An aspartate on a strand, with a second aspartate two positions before it and a leucine between them, is the residue to look at first on this target. It gives the site a concentrated patch of negative charge. Around it the surface changes character quickly: a helix offers small and greasy side chains, while the nearby loops carry several arginines and a stretch rich in proline and glycine. A binder here has to deal with charge, grease and exposed loop backbone at once.

The target is 2-amino-4-hydroxy-6-hydroxymethyldihydropteridine pyrophosphokinase from Alphaproteobacteria, an enzyme of folate synthesis. Its sequence is: MIFIGIGANLSHPRWGPPRAICAAALRALGPGITVLRRARWYESAPVPVSDQPWYVNGLAEIATGLSPADLLARLLATEAGFGRARSVPNAARTLDLDVIAYGDLVSAPGESPILPHPRMHERLFVLLPLAELAPDWRHPRFGRGVHQLIDAVPPGDQVVRPVADDRAEDWRSGRPG

In this numbering the two aspartates are Asp96 and Asp98, with Leu97 between them. The helix runs through Ala69, Asp70, Leu72, Ala73, Leu76, Ala77, Glu79 and Ala80. The arginines include Arg84, Arg86 and Arg93, and the proline-rich loop spans Pro109 to Ile114, with Pro118 and Arg119 further on.

The binder is a small helical protein of 76 residues, and it starts as: MTKKEQLKILYEFFKKYAEVKLKEMKKNISDEEELIEDFKKYAYSKFGDYYELYFPDLTKEEIDEFIKNFVKEVLQ

Every structure and every change in binding described here comes out of a computation; none of it was measured at the bench. The starting design has no placement on the target that the model trusts, so at first there are no contacts to reason from. Each mutant is compared with the baseline, meaning the best design so far. It is worth pausing after each substitution is named to guess what follows.

The first mutant is p.Tyr17Glu + p.Phe47Tyr, one change in the binder's first helix and one in its second. Computed binding goes down, and the baseline stays as it is. Neither the old side chains nor the new ones have a reliable position against the target, so the contacts do not explain the drop. The chemistry does change sharply at position 17, where an aromatic ring gives way to a negative charge, but the two substitutions cannot be told apart.

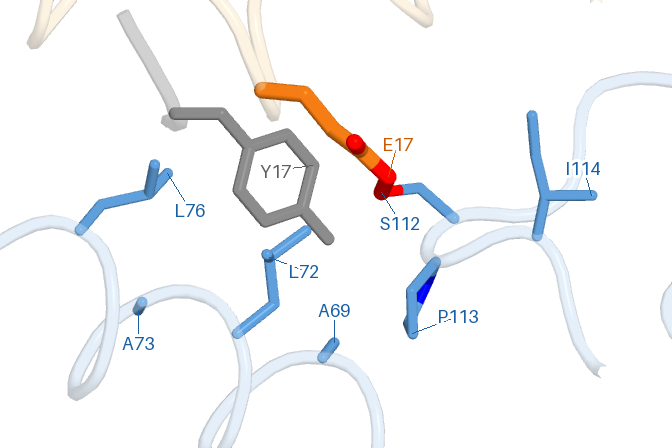
Close-up of p.Tyr17Glu, with the old side chain in gray, the new one in orange and the target's Ala69, Leu72, Ala73, Leu76, Ser112, Pro113 and Ile114 in blue. Each close-up shows one of several predicted models, with close polar atoms joined by dashes; the text follows the consensus of the predictions, so the two can differ.

Next comes p.Leu53Gly, in the second helix of the binder. Computed binding goes down again, and the substitution is dropped. There is still no dependable pose before or after it. Glycine removes the whole side chain and tends to loosen a helix, which may be part of the cost.

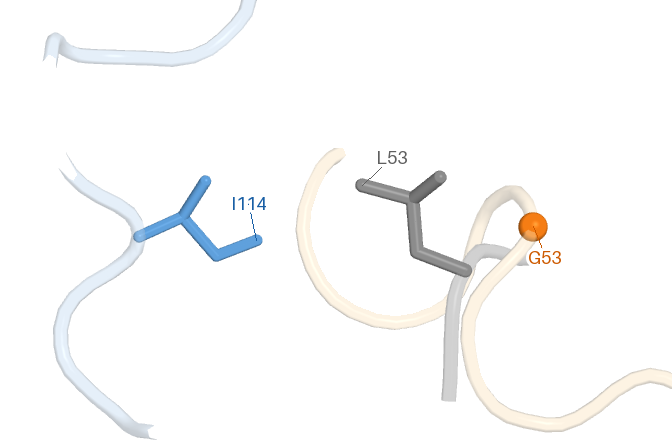
Close-up of p.Leu53Gly, with the target's Ile114 drawn.

The mutant p.Ser45Thr also changes the second helix. Computed binding stays about level, and the baseline is kept. No trusted contact exists on either side of the comparison. Threonine keeps serine's hydroxyl and adds only a methyl group, so a small effect is unsurprising.

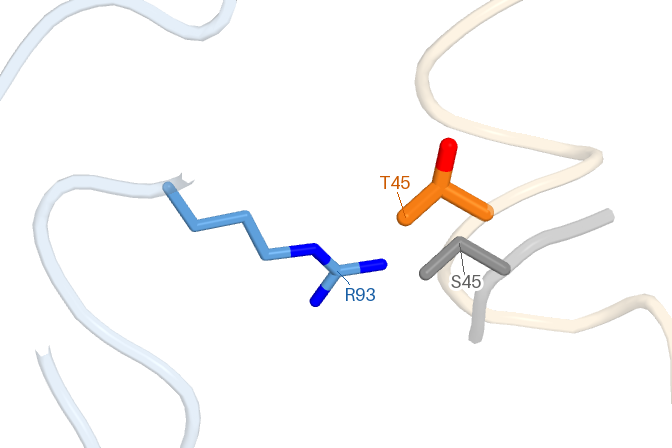
Close-up of p.Ser45Thr, with the target's Arg93 drawn.

In p.Lys16Ile, a first-helix lysine becomes a greasy, branched side chain. Computed binding goes down, and Lys16 remains in the baseline. The model gives no reliable contact for either residue, so the reason stays open; the loss of a positive charge is the plainest difference.

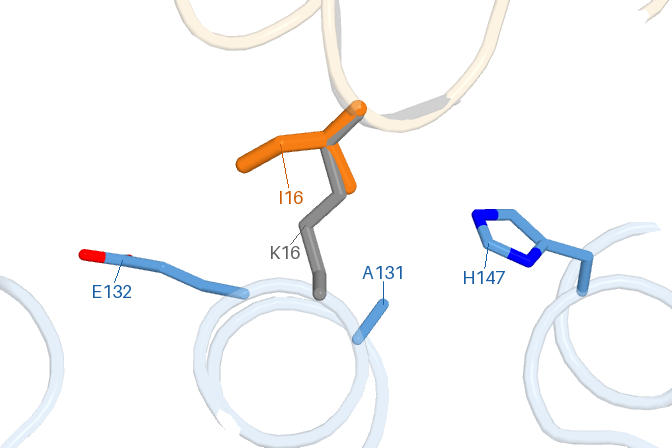
Close-up of p.Lys16Ile, the old binder laid onto the new pose, with the target's Ala131, Glu132 and His147 drawn.

The mutant p.Leu53Ile returns to position 53 in the second helix. Computed binding goes up by a wide margin, and this design becomes the baseline. Leu53 had no trusted position, whereas Ile53 rests against the target's Ile114 and Pro118. A greasy side chain suits two greasy neighbors. Leucine is just as greasy, though, so the contacts do not say why isoleucine in particular lets the model settle on a pose.

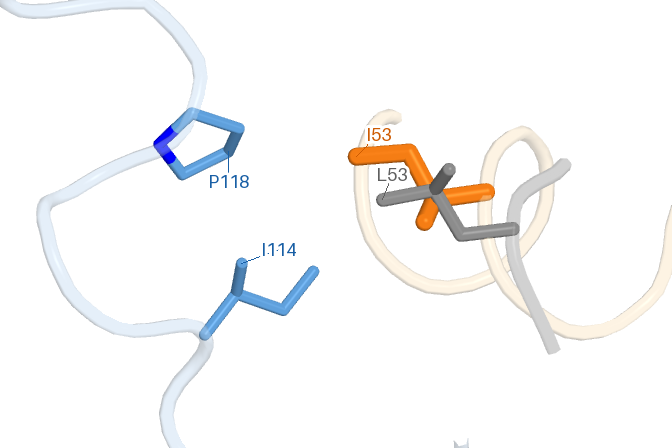
Close-up of p.Leu53Ile, with the target's Ile114 and Pro118 drawn.

With a pose in hand, old contacts can now be read. The mutant p.Glu24Arg reverses a charge in the first helix. Computed binding goes down steeply, and Glu24 stays. In the baseline Glu24 lies against the target's Ala80; with Arg24 the confident pose disappears. Ala80 itself has no charge to prefer one over the other, but a new positive charge in a site with several arginines may be unwelcome.

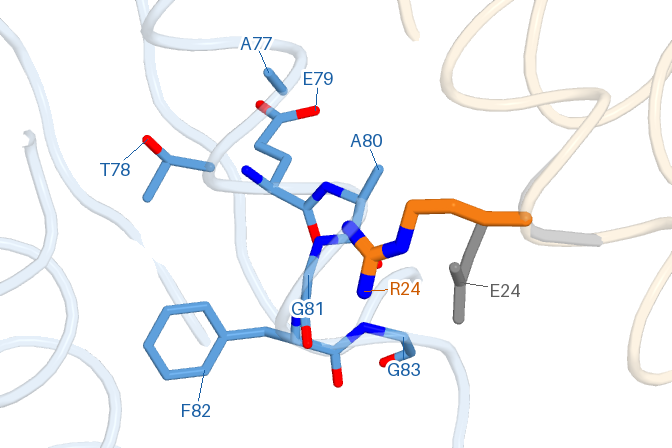
Close-up of p.Glu24Arg, the variant laid onto the earlier design's pose, with the target's Ala77 to Gly83 drawn.

The mutant p.Lys21Met changes another first-helix residue. Computed binding goes up, and Met21 is carried forward. Lys21 touches only Ala80, while Met21 lies against both Glu79 and Ala80. Nearby, Lys16 gains contact with Ala73 and Val20 with Ala80. An uncharged, flexible side chain probably suits the small, nonpolar Ala80 better than lysine does.

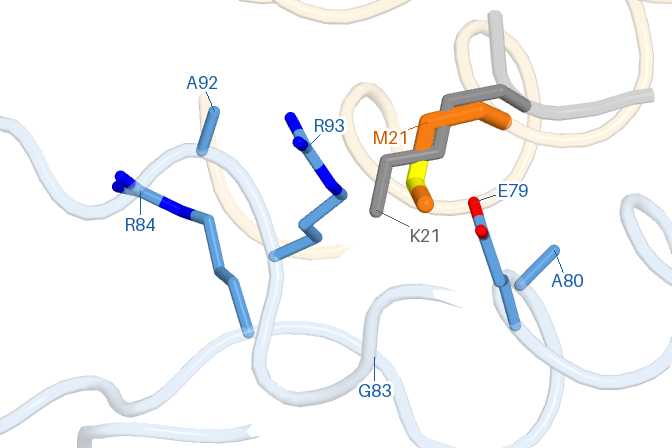
Close-up of p.Lys21Met, with the target's Glu79, Ala80, Gly83, Arg84, Ala92 and Arg93 drawn.

Now p.Lys46Phe, in the second helix. Computed binding goes down steeply, and Lys46 is kept. In the baseline this lysine forms salt bridges with the target's Glu79, Asp96 and Asp98, hydrogen-bonds to the backbone of Leu97 and lies along Leu76. With Phe46 no confident pose survives. Phenylalanine can offer grease to Leu76 but has no charge to answer three acids, which likely accounts for much of the loss.

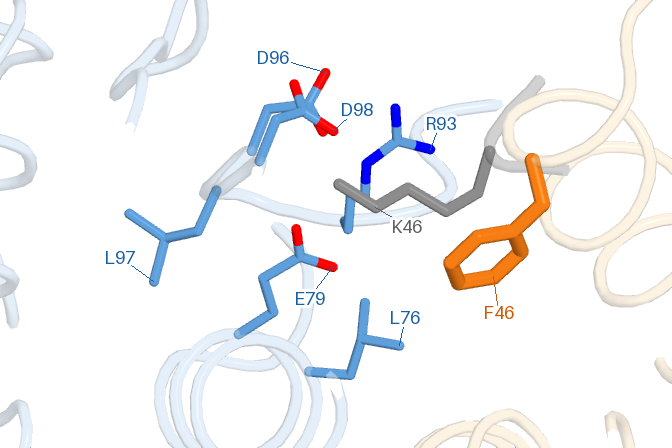
Close-up of p.Lys46Phe, the variant laid onto the earlier design's pose, with the target's Leu76, Glu79, Arg93, Asp96, Leu97 and Asp98 drawn.

The mutant p.Asn28Tyr sits near the end of the first helix. Computed binding hardly moves, and Asn28 stays in the baseline. Both asparagine and tyrosine make only glancing contact with the target's Arg86. With so little at stake there, a larger side chain seems to have little to gain.

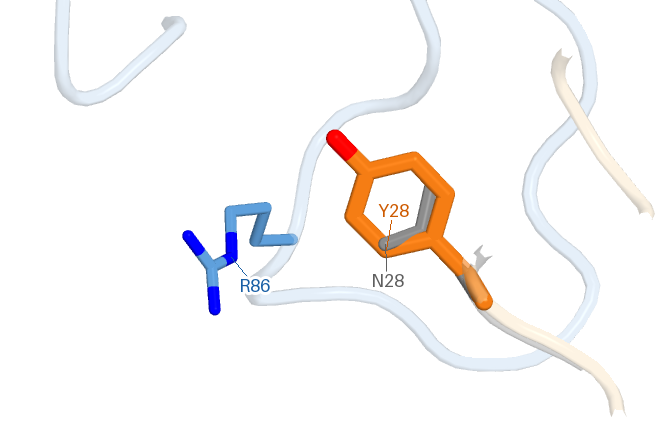
Close-up of p.Asn28Tyr, with the target's Arg86 drawn.

The next mutant is p.Tyr50Trp, in the second helix. Computed binding goes down by a wide margin, and the baseline does not change. Tyr50 lies against the target's Ile114, but Trp50 leaves the model without a pose it trusts. Both side chains are aromatic, so the extra bulk of tryptophan is the likelier problem.

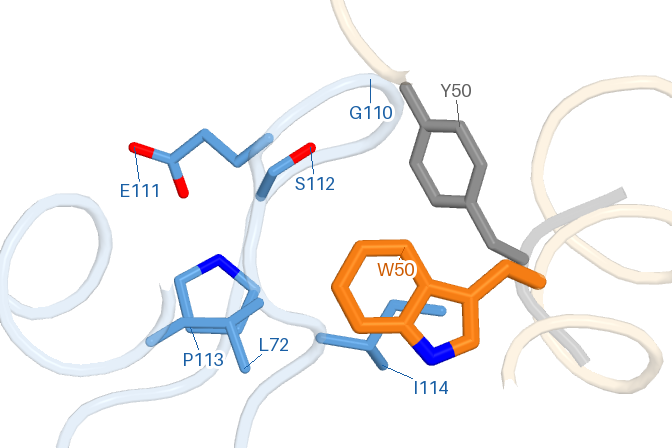
Close-up of p.Tyr50Trp, with the target's Leu72, Gly110, Glu111, Ser112, Pro113 and Ile114 drawn.

The mutant p.Lys46Val revisits the lysine that faces the acids. Computed binding goes down steeply once more, and Lys46 stays. The salt bridges with Glu79, Asp96 and Asp98, the hydrogen bond to Leu97's backbone and the contact with Leu76 all go, along with the confident pose. Valine is much smaller than phenylalanine, yet both fail in the computation, which points to the missing charge more than to size.

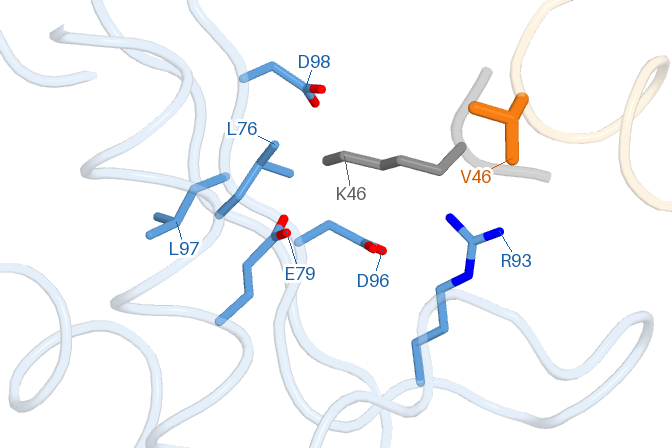
Close-up of p.Lys46Val, with the target's Leu76, Glu79, Arg93, Asp96, Leu97 and Asp98 drawn.

The mutant p.Glu24Ala + p.Tyr42Gln pairs a first-helix change with one in the second helix. Computed binding goes down a great deal, and neither substitution is kept. In the baseline Glu24 touches the target's Ala80 and Tyr42 lies against Arg93; afterwards neither contact can be placed with confidence. Alanine gives up length and charge, glutamine gives up an aromatic ring, and either loss could matter. The pair does not show which one does.

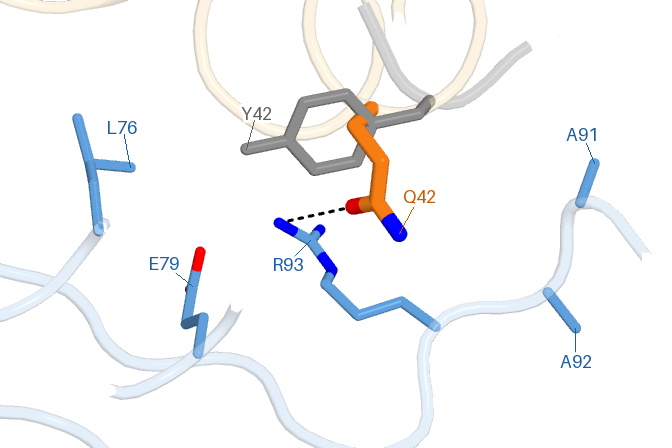
Close-up of p.Tyr42Gln, with the target's Leu76, Glu79, Ala91, Ala92 and Arg93 drawn.

With p.Tyr42Trp, position 42 is changed alone. Computed binding is about the same, and Tyr42 remains in the baseline. Trp42 still lies against Arg93 and adds a hydrogen bond to Glu79. Elsewhere Tyr50 gains contact with Pro113 and a hydrogen bond to the backbone of Ile114, while Lys16 loses Ala73 and Tyr54 loses its hydrogen bond to the backbone of Ala108. One aromatic ring replaces another, and the gains and losses may roughly cancel.

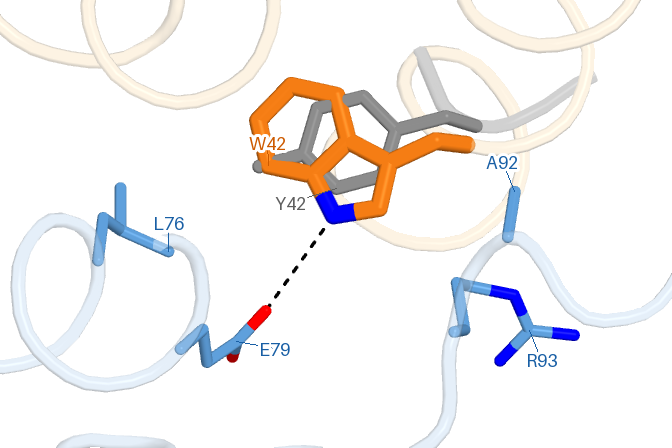
Close-up of p.Tyr42Trp, with the target's Leu76, Glu79, Ala92 and Arg93 drawn.

The mutant p.Tyr17Trp + p.Ile29Glu changes the first helix and the loop after it. Computed binding goes down steeply, and both substitutions are dropped. Trp17 keeps tyrosine's contacts with Ala69, Leu72, Ala73, Leu76 and Ser112 but loses the hydrogen bond to Ser112. Glu29 gains a salt bridge with Arg84, which Ile29 only grazes, and Tyr54 gains a hydrogen bond to the backbone of Gly110. Against that, Lys16 loses its salt bridge with Asp70 and its contacts with Ala69 and Ala73. Those losses may outweigh the new salt bridge, though the pair cannot be split.

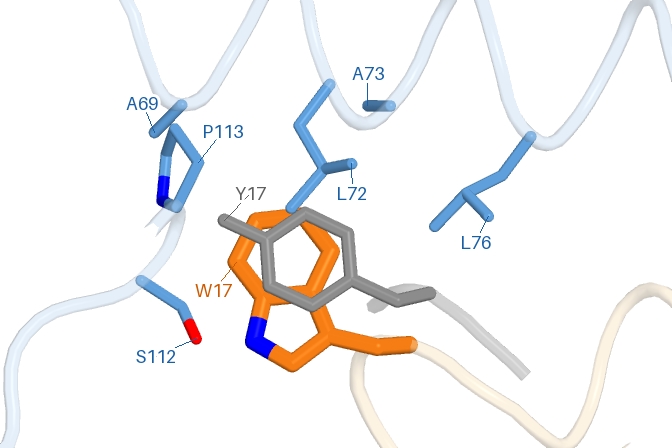
Close-up of p.Tyr17Trp, with the target's Ala69, Leu72, Ala73, Leu76, Ser112 and Pro113 drawn.

The mutant p.Tyr50Glu + p.Tyr54Asn replaces two tyrosines in the second helix. Computed binding goes up by a wide margin, and this design becomes the baseline. Glu50 keeps the contact with Ile114 that Tyr50 had and adds a hydrogen bond to Ser112. Tyr54 touches Pro109, Gly110, Glu111 and Ile114 and hydrogen-bonds to the backbone of Ala108 and Glu111. Asn54 touches only Gly110, but hydrogen-bonds to the backbone of Gly110 and Glu111 and to Ser112. Tyr17 moves too, trading Ser112 for the backbone of Ala69. Smaller polar side chains may suit this loop better than bulky rings, but the shares of the two substitutions are unknown.

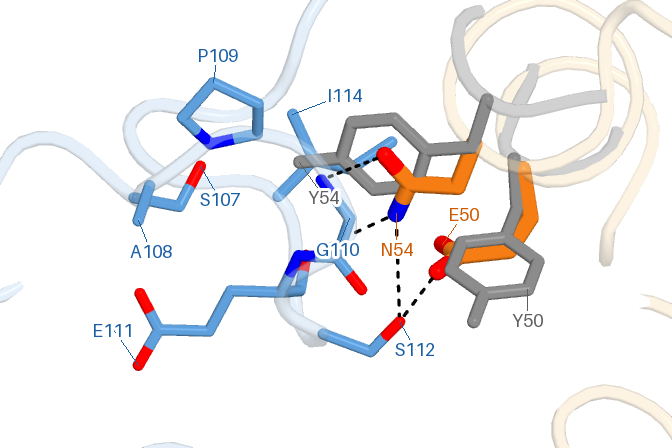
Close-up of p.Tyr50Glu + p.Tyr54Asn, with the target's Ser107 to Ser112 and Ile114 drawn.

The mutant p.Phe47Leu + p.Glu50Asp shortens or trims two second-helix side chains. Computed binding goes down steeply, and the baseline keeps Phe47 and Glu50. Phe47 lies against Leu76, while Glu50 touches Ile114 and hydrogen-bonds to Ser112; in the mutant no confident pose remains. Leucine is still greasy and aspartate still negative, so the lost ring or the lost reach may be to blame, and the pair leaves that unresolved.

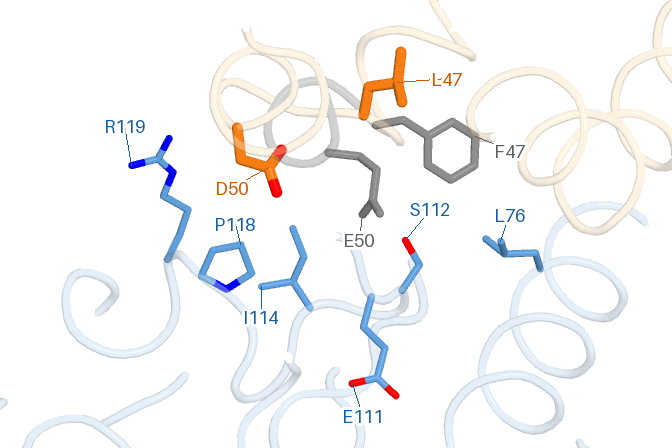
Close-up of p.Phe47Leu + p.Glu50Asp, the variant laid onto the earlier design's pose, with the target's Leu76, Glu111, Ser112, Ile114, Pro118 and Arg119 drawn.

The best design overall is therefore the one with Met21, Glu50, Ile53 and Asn54, and its computed binding is far above that of the start. Its sequence is: MTKKEQLKILYEFFKKYAEVMLKEMKKNISDEEELIEDFKKYAYSKFGDEYEINFPDLTKEEIDEFIKNFVKEVLQ

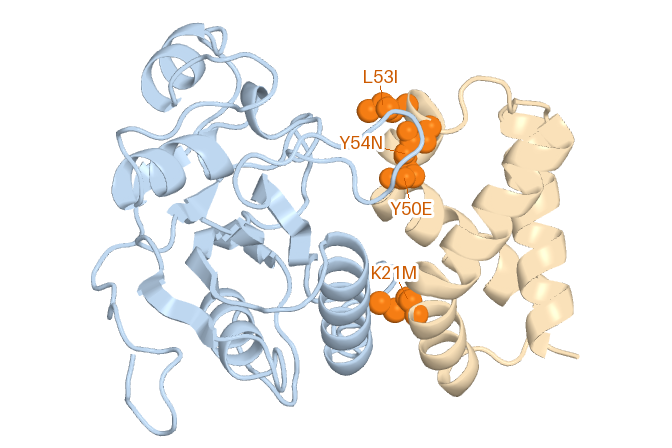
The whole final complex, with the target in pale blue, the binder in pale orange and the side chains that differ from the start shown as orange spheres.

What do the predictions favor against this target? Above all, a lysine at position 46, facing Glu79 and Asp98 and reaching the backbone of Leu97. Two uncharged replacements, one large and one small, both cost the design its pose. On the first helix, the predictions favor an uncharged, flexible methionine at 21 beside Ala80, and a lysine at 16, which pairs with Asp70 in the final model. They also favor tyrosine at 17 along Ala69, Leu72, Ala73 and Leu76, although both mutants that change it carry a second substitution. Glutamate at 24 is better left alone: arginine there is strongly disfavored, while alanine was tried only in a pair.

On the second helix, position 53 wants a greasy side chain against Ile114 and Pro118, with isoleucine preferred over leucine for reasons the contacts leave open, and glycine is to be avoided. Position 42 accepts tyrosine or tryptophan against Arg93; glutamine is doubtful, having failed only alongside another change. At 50 and 54, glutamate and asparagine together suit the loop around Gly110 to Ile114, and tryptophan at 50 is to be avoided. Phenylalanine at 47, against Leu76, is the cautious choice, since leucine there was tested only together with aspartate at 50. Positions 28 and 45 tolerate the modest changes tried, so they are poor places to look for large gains. In short, the predictions favor positive charge for the acids, grease for the helix and Ile114, and compact polar groups for the loop.